A minibinder for a recombinase family protein from Roseococcus

What stands out most at this site? It is a histidine at the end of a target strand, an aromatic, partly polar residue that a binder can both press against and hydrogen-bond to. The target is a recombinase family protein from Roseococcus sp. SDR, perhaps one domain of it; such enzymes cut and rejoin DNA. The binder is a 67-residue minibinder. Structures and outcomes alike are computed, not measured: designs are called better or worse according to how their interfaces score in predicted structures.

Target sequence: MDPSRLSAAPPRAAVYARTAMAHPRDGSIEEQVRICQARAEREGWVIAETLTDHGVSGSTVLRPGYQALMSAMRSGAVDVVLAERVDRLSRNPGHLAALHQAAESTGVRIITLSEGEVSEARLGLKGMVDALYLKELADKRRRGRV

Starting design: MYYLDSLERVGDDVVVRLRDENGRRTLSSLKIKKPGELFKHLVKMKPMSEEEIREKVRRFYEELRRQ

Structure prediction before any mutation:
């Protein structure tokens, strides 16, 4: 058996969960955490932090749990970020881009249970689609269409 | 068993930090609400007796009003 393998620390994970008060499809915080815990157990990852934001929109950065997630990534406290879905992490393209950039600069992996590991292409494409949709709504309102 | 590390106001949120017996940390943020709602959240986690939770919630909201 390789002695260096025996001395290696297991990867450390941060679980992030979020609910919005008025969104019926948000899973409960408890369920989001449970399924992330199960994934970490299957992978042999140690959950170092569990960070939750109750009743907040994924479109704002004013989320203490999300801010703590960013801090944990930048300080080297965790190696993996786990969330149920990408929209748990953010519904804002700019926030997703910033999150991805933080992950790349620190070597942290972002893994969602329903959509897999988050890649630059997936985040970029989703952000572009969302931006085009919002722009179309704004153009429609400005031109007086109903 | 959970231990309460801190109970703090951050902007419009109440931030609850807990630690379990294995040293794992949690941070929960909740919108600033009536003391009863914060009380109910803490009772689920049982970091202390209900009477101690009630007193901590009372002091926390008293302090917020003085600011």
């Amino acid at each position: 058996m390789d002695p260096s393998r025996l001395s290696a620390a297991p990867p450390r994970a941060a679980v992030y969960a979020r609910t919005a008060m008025a969104h019926p499809r948000d899973g409960s915080i408890e369920e989001q955490v449970r399924i992330c815990q199960a994934r970490a157990e299957r992978e042999g990852w140690v959950i170092a932090e569990t960070l939750t934001d109750h009743g907040v929109s994924g479109s704002t950065v004013l989320r203490p749990g999300y801010q703590a997630l960013m801090s944990a990534m930048r300080s080297g406290a965790v190696d993996v970020v786990l969330a149920e879905r990408v929209d748990r992490l953010s519904r804002n393209p700019g926030h997703l881009a910033a999150l991805h950039q933080a992950a790349e600069s620190t070597g942290v992996r972002i893994i969602t249970l329903s959509e897999g590991e988050v890649s630059e292409a997936r985040l970029g494409l989703k952000g572009m689609v969302d931006a085009l949709y919002l722009k179309e709504l704004a153009d429609k309102r400005r031109r007086g269409r109903v | 068993m959970y231990y309460l590390d801190s109970l703090e106001r951050v902007g419009d949120d109440v931030v609850v930090r807990l630690r379990d017996e294995n040293g794992r940390r949690t941070l929960s943020s909740l919108k600033i609400k009536k003391p009863g709602e914060l009380f109910k959240h803490l009772v689920k986690m049982k970091p202390m007796s209900e009477e101690e939770i009630r007193e901590k919630v009372r002091r926390f909201y008293e302090e917020l009003r003085r600011q």

How does the starting design sit on the target? That histidine is H54, and the binder's third strand (R25 to L30) runs along the target strand E49 to H54, joined to it by backbone hydrogen bonds. L30 packs against H54, while V15, on the binder's second strand, leans on P64, at the start of a target helix. Each change below is made to the best design so far.

1. I'd be much obliged if you could tell me whether V15R+S28G improves the predicted affinity of this binder for the target. No, predicted affinity drops, and the starting design stays the best so far. V15 rests on the target's P64, and S28, on strand three, hydrogen-bonds to T52. The variant's predicted placement is too uncertain to show what replaces those contacts. Glycine has no side chain to bond with T52, which may contribute, but the two changes aren't separated.

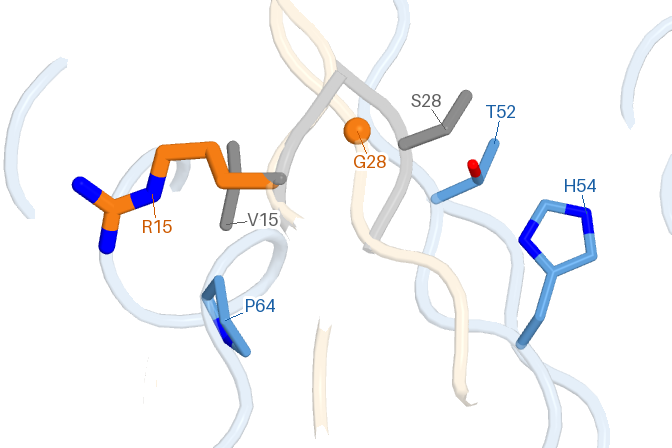
V15R+S28G laid onto the earlier design's pose, with the old side chains gray, the new ones orange and the target's T52, H54 and P64 blue. Dashes in these pictures mark polar contacts in a single prediction; the text follows the consensus of the predictions, so the two can differ.

2. Could L27K+L30A cost the binder some of its predicted grip on the target? Yes, the grip is expected to loosen, so the starting design is kept. Both leucines are on strand three. L27 packs against P64 while its backbone bonds with T50 and T52, and L30 covers H54. No trustworthy pose shows the new contacts. A charged lysine and a small alanine probably suit these nonpolar contacts less well, though the pair can't be split.

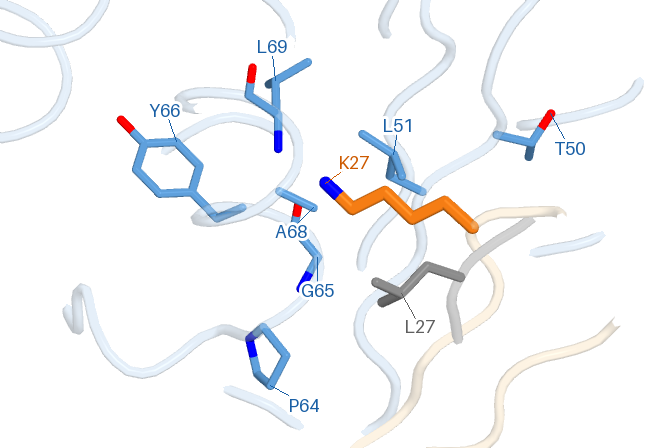
L27K laid onto the earlier design's pose, near the target's T50, L51, P64 and A68.

3. Is the V15T+H41N variant worse at binding, by prediction, than the best design so far? Yes, worse, and the starting design remains in place. V15 packs on P64 from strand two; H41, on the binder's first helix, only grazes H54. The variant's contacts can't be read with confidence. Threonine is close to valine in size but more polar, perhaps a poorer match for proline. H41N may matter as well.

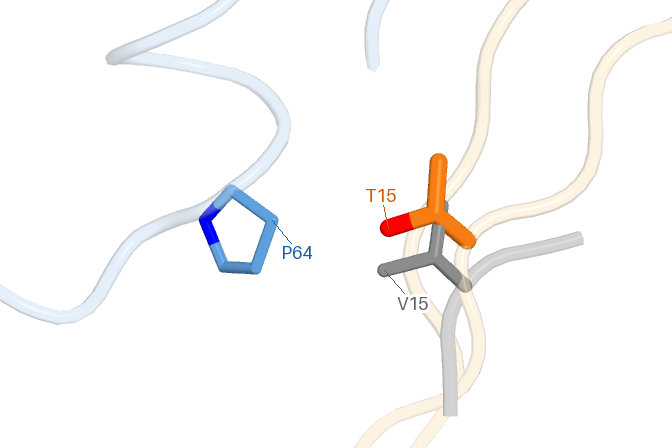
V15T beside the target's P64.

4. How would D13G+V15I+L27G+S29D change the binder's predicted engagement with the target? It weakens engagement, and the starting design is still the one to beat. D13 sits lightly by L62 and P64, while V15 and L27 pack on P64. S29, on strand three, bonds with D53 through its side chain and with T52 and H54 through its backbone. The new arrangement is not predicted reliably. An aspartate at 29 would put a negative charge near the target's own D53, a possible problem, but four changes at once hide the cause.

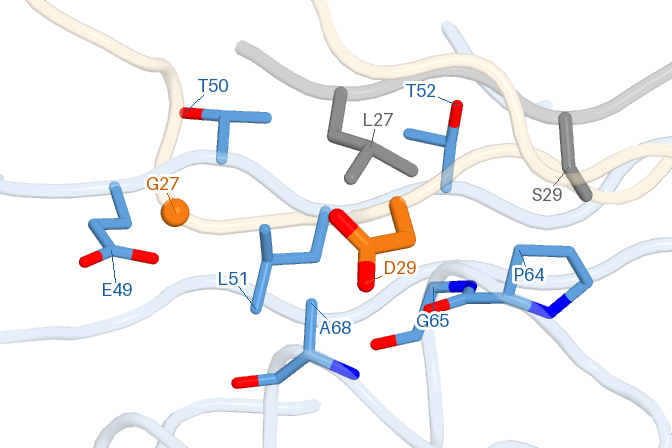
S29D and L27G laid onto the earlier design's pose, near the target's T50, T52, P64 and A68.

5. Does L30N make this binder a better binder, as far as prediction can tell? No, a worse one, and the starting design carries on. This is a single change, so the loss belongs to position 30. L30 packs on H54 from strand three; what asparagine does there is unclear, because the model is unsure of the pose. The likely reason is polarity: asparagine offers H54 a less nonpolar surface than leucine.

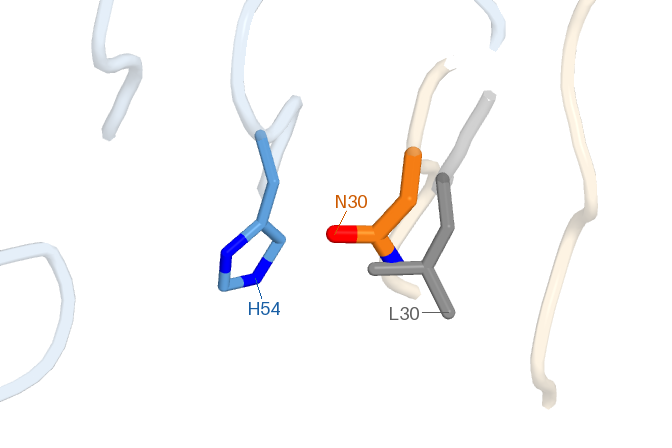
L30N beside the target's H54.

6. I'd be much obliged if you could tell me whether R25A+S28R improves the predicted affinity of this binder for the target. No, it drops, and the starting design is retained. R25, on strand three, forms a salt bridge with the target's E49, and its backbone bonds with A48 and T50. S28 hydrogen-bonds to T52. The variant's pose is too doubtful to compare. Alanine is too short to cover E49 as arginine does, a plausible part of the loss, but S28R is tied up in it too.

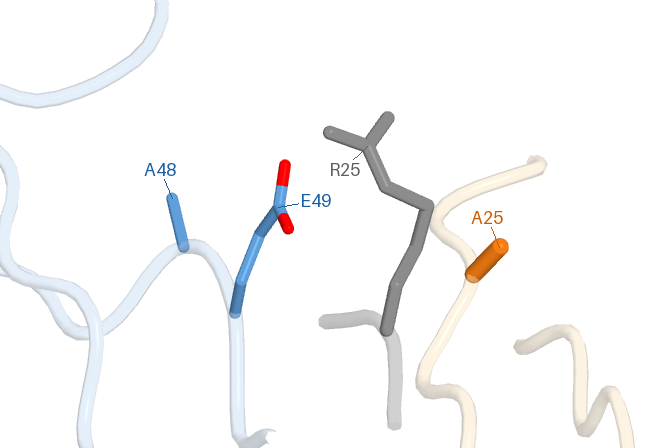
R25A laid onto the earlier design's pose, near the target's A48 and E49.

7. Could T26S+K34R cost the binder some of its predicted grip on the target? No, the grip is predicted to tighten, and this variant becomes the best design so far. T26, on strand three, packs on T50, and the smaller serine touches it only lightly. Position 34, in a loop, has no lasting target contact before or after. The gains appear elsewhere: K31 now packs on G55, and K44, on the helix, forms a salt bridge with E30. That new pairing of opposite charges may help, but neither change can be credited alone.

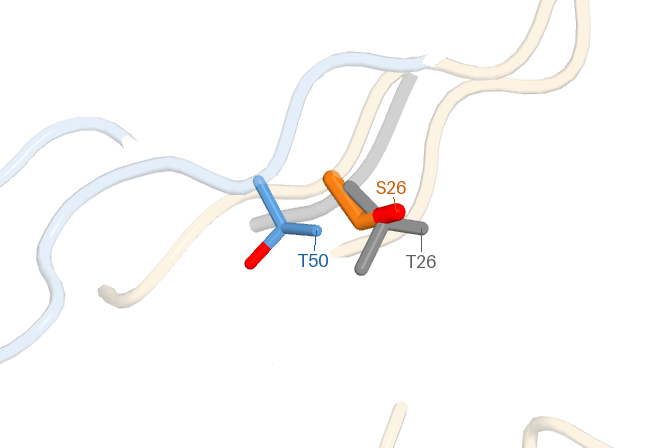
T26S beside the target's T50.

8. Is the S26V+S28Q variant worse at binding, by prediction, than the best design so far? No, they're comparable, and the T26S+K34R design stays in front. On strand three, V26 brushes T50 much as S26 does. Q28 loses the hydrogen bond to T52 and merely skims T52 and H54. L27 gains a backbone bond to T52 but no longer packs on P64, and K44 loses its salt bridge with E30. These contacts alone don't explain why the prediction holds level.

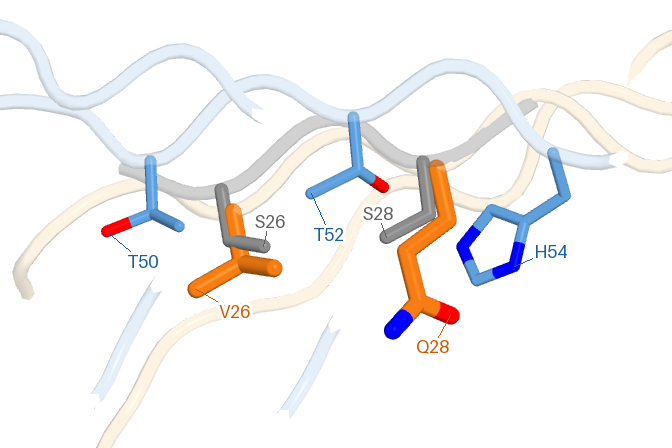
S28Q and S26V near the target's T50, T52 and H54.

9. How would D13F+R24N change the binder's predicted engagement with the target? It strengthens engagement, and the variant is carried forward as the best design so far. D13, on strand two, hardly meets P64; F13 packs on V56, L62 and P64. At the start of strand three, R24 packs on I47, whereas N24 packs on A48. S29 gives up one backbone bond to H54, and K31 leaves G55. Swapping a small charged residue for a large aromatic one plausibly suits this nonpolar patch, though R24N comes along with it.

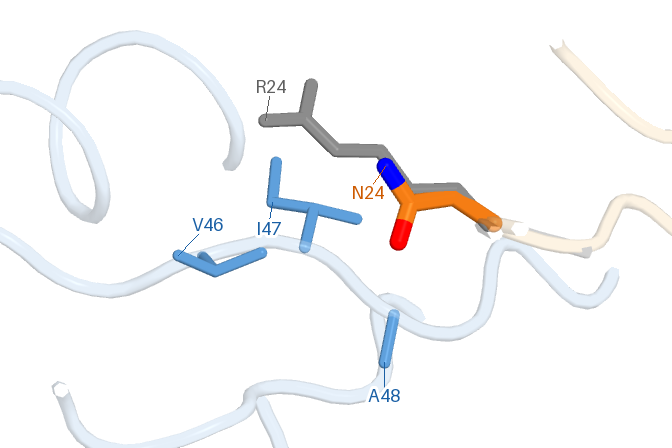
R24N near the target's V46, I47 and A48.

10. Does L30P make this binder a better binder, by prediction? No, a far worse one, so the D13F+R24N design is kept. P30 still packs on H54, so the damage shows around it. S29 loses its backbone pairing with H54, S28 loses its bond to T52, and F13 no longer packs on P64. New bonds from L27 and S29 to T52 don't make up for this. Proline is rigid and has no backbone hydrogen to give, which probably disturbs the strand.

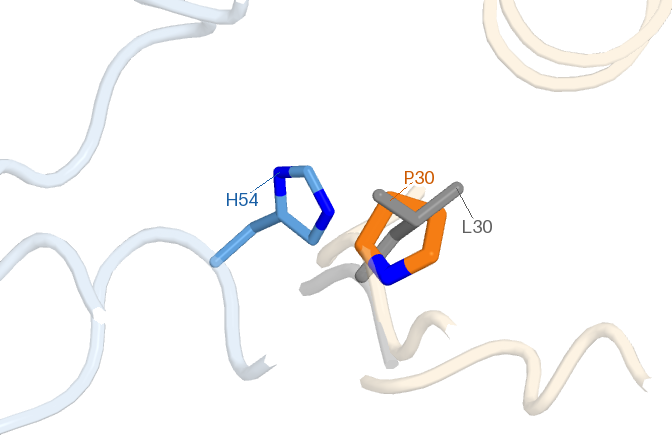
L30P beside the target's H54.

11. I'd be much obliged if you could tell me whether L30I improves the predicted affinity of this binder for the target. Yes, it improves, and the variant becomes the best design so far. I30 packs on H54 just as L30 does, being the same size and equally nonpolar. The only listed gain is K44 packing on E30. The change stands alone, so the credit is its own, but the contacts give little reason for it.

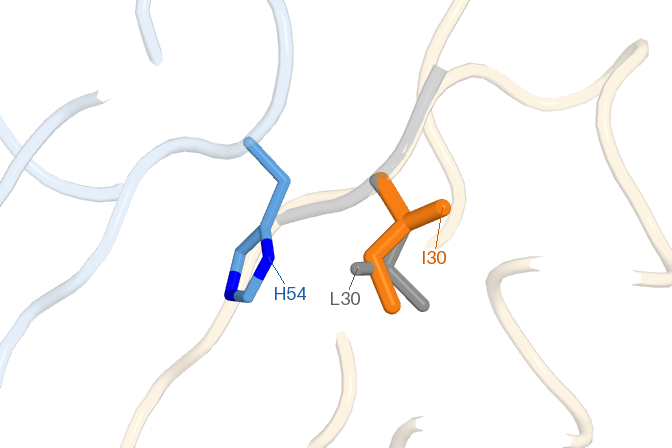
L30I beside the target's H54.

12. Could H41Q cost the binder some of its predicted grip on the target? Yes, the grip is predicted to loosen, and the L30I design remains the best so far. H41, on the first helix, barely meets H54, while Q41 packs on it. By contact alone this looks like a gain, so the contacts don't explain the loss. As a single change, it does show that more touching need not mean stronger predicted binding.

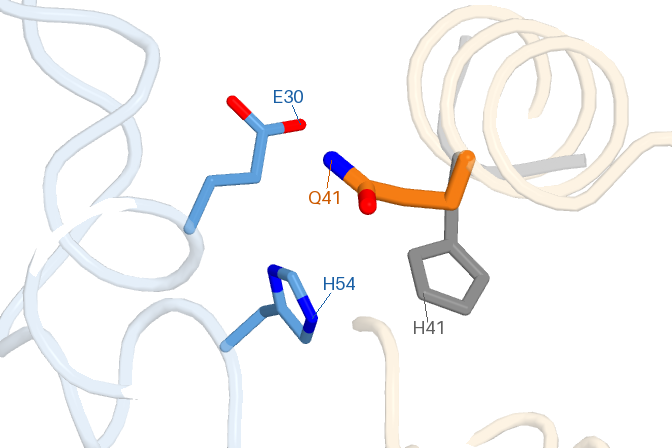
H41Q near the target's E30 and H54.

13. Is the N24K+S28T+S29T+F39P variant worse at binding, by prediction, than the best design so far? Yes, far worse, and the L30I design holds its place. N24 packs on A48, S28 bonds to T52, and S29 bonds to D53 as well as pairing with the strand through its backbone. F39, on the first helix, has no steady contact with the target. The resulting pose is not dependable. A proline within a helix tends to disrupt it, a likely contributor, but the other three changes can't be cleared.

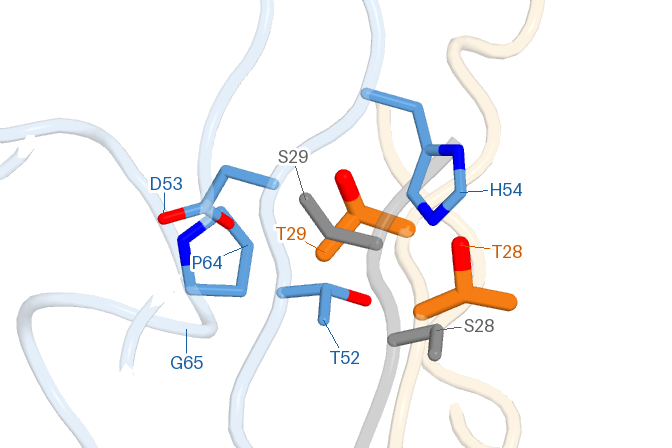
S29T and S28T laid onto the earlier design's pose, near the target's T52, D53, H54 and P64.

14. How would L27I+K40Q change the binder's predicted engagement with the target? It weakens engagement, so the L30I design stays. I27 keeps the backbone bonds with T50 and T52 and even packs on L51 and A68, which L27 does not do at this stage. Position 40, on the helix, has no steady contact either way. The contacts don't account for the loss, and the two changes can't be told apart.

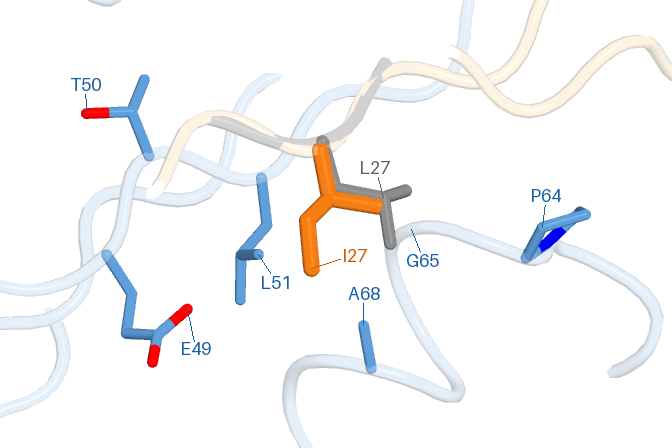
L27I near the target's T50, L51, P64 and A68.

15. Does Y3K+D5E+R25L+K31P make this binder a better binder, by prediction? Yes, it does, and the variant becomes the best design so far. Positions 3 and 5, on strand one, stay clear of the target. L25 keeps the backbone bonds with A48 and T50 and now packs on E49. At the end of strand three, K31 only skims H54 and G55, while P31 packs on H54. E37, on the helix, gains a hydrogen bond to H54. Added nonpolar contact from L25 and P31 may help, but the four changes share the credit.

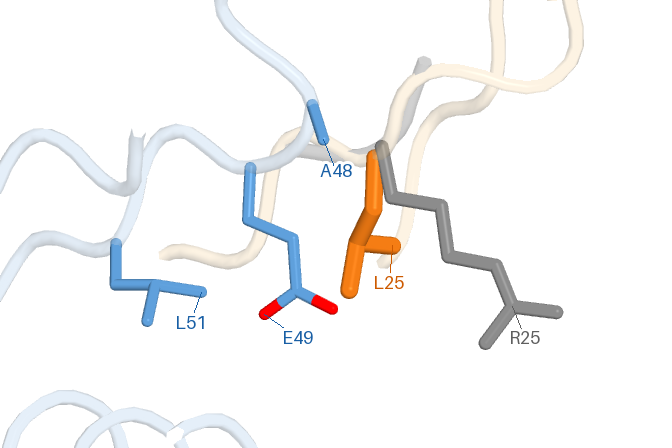
R25L near the target's A48, E49 and L51.

16. I'd be much obliged if you could tell me whether R34Q improves the predicted affinity of this binder for the target. No, it is steady, and the previous design is kept. From its loop, R34 just reaches A22, and Q34 does the same. E37 loses its hydrogen bond to H54, yet the prediction hardly moves, which suggests that this bond adds little by itself.

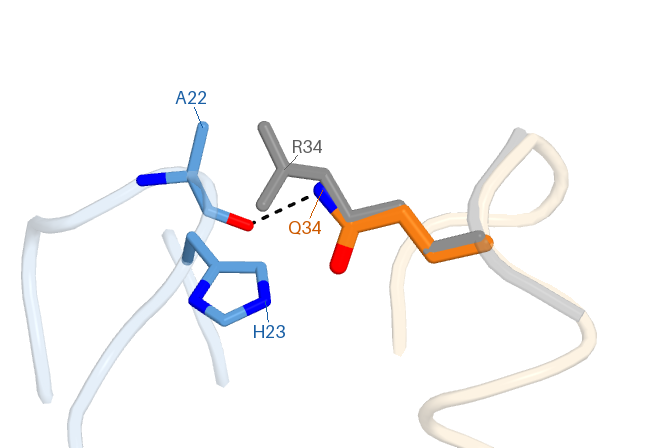
R34Q near the target's A22 and H23.

17. Could S28N+R34W cost the binder some of its predicted grip on the target? No, the grip is expected to stay as before, and the earlier design is again retained. N28 keeps the hydrogen bond to T52. W34 packs on M21, A22 and G55, where R34 only brushes A22, but E37 again loses its bond to H54. The large aromatic's extra contact may be offset by losses elsewhere.

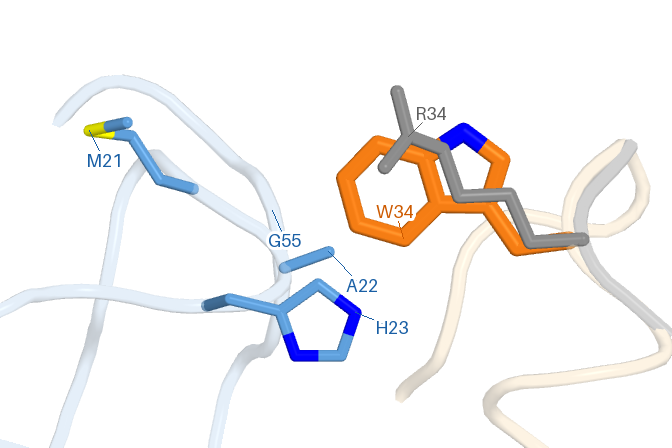
R34W near the target's M21, A22, H23 and G55.

Which design comes out on top? It is the one with Y3K+D5E+R25L+K31P, built on the earlier gains, and it is predicted to bind far better than the starting design.

Final design: MYKLESLERVGDFVVVRLRDENGNLSLSSIPIKRPGELFKHLVKMKPMSEEEIREKVRRFYEELRRQ

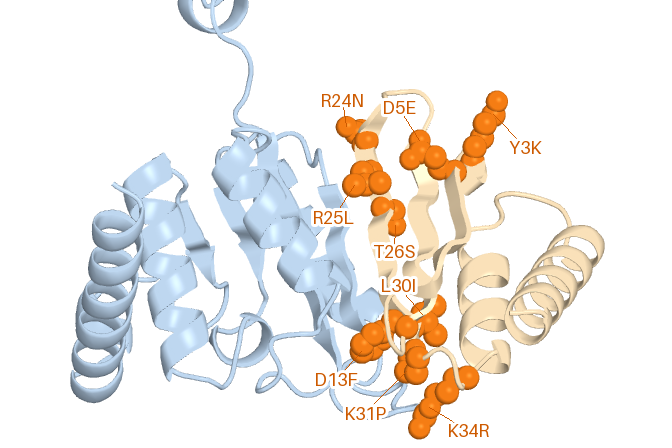
The whole final complex, with the target pale blue, the binder pale orange and the side chains that differ from the start shown as orange spheres.

What, then, does this target want from a binder? The predictions favor a strand laid along E49 to H54, with backbone bonds from positions 25, 27 and 29. Facing H54, position 30 wants a mid-sized nonpolar side chain: isoleucine beats leucine, while asparagine is worse and proline far worse. Next to it, proline at 31 is acceptable, at least within a winning group.

Around P64 and V56, the predictions favor nonpolar residues: phenylalanine at 13, in a winning pair, and valine at 15, where arginine, threonine and isoleucine all appear only in losing groups. Leucine at 27 is likewise the safer choice. At 25, leucine covers E49 in a winning group, whereas alanine sits in a losing pair.

Small polar serines suit 28 and 29, near T52 and D53. Position 28 also tolerates asparagine or glutamine in the pairs tried; the replacements at 29 occur only in losing groups. On the helix, a lysine at 44 can meet E30's opposite charge, and H41 is best left alone, since glutamine there is worse for no visible reason. Loop position 34 is forgiving. Above all, the predictions advise against proline at 30, and against judging a change only by how much it touches.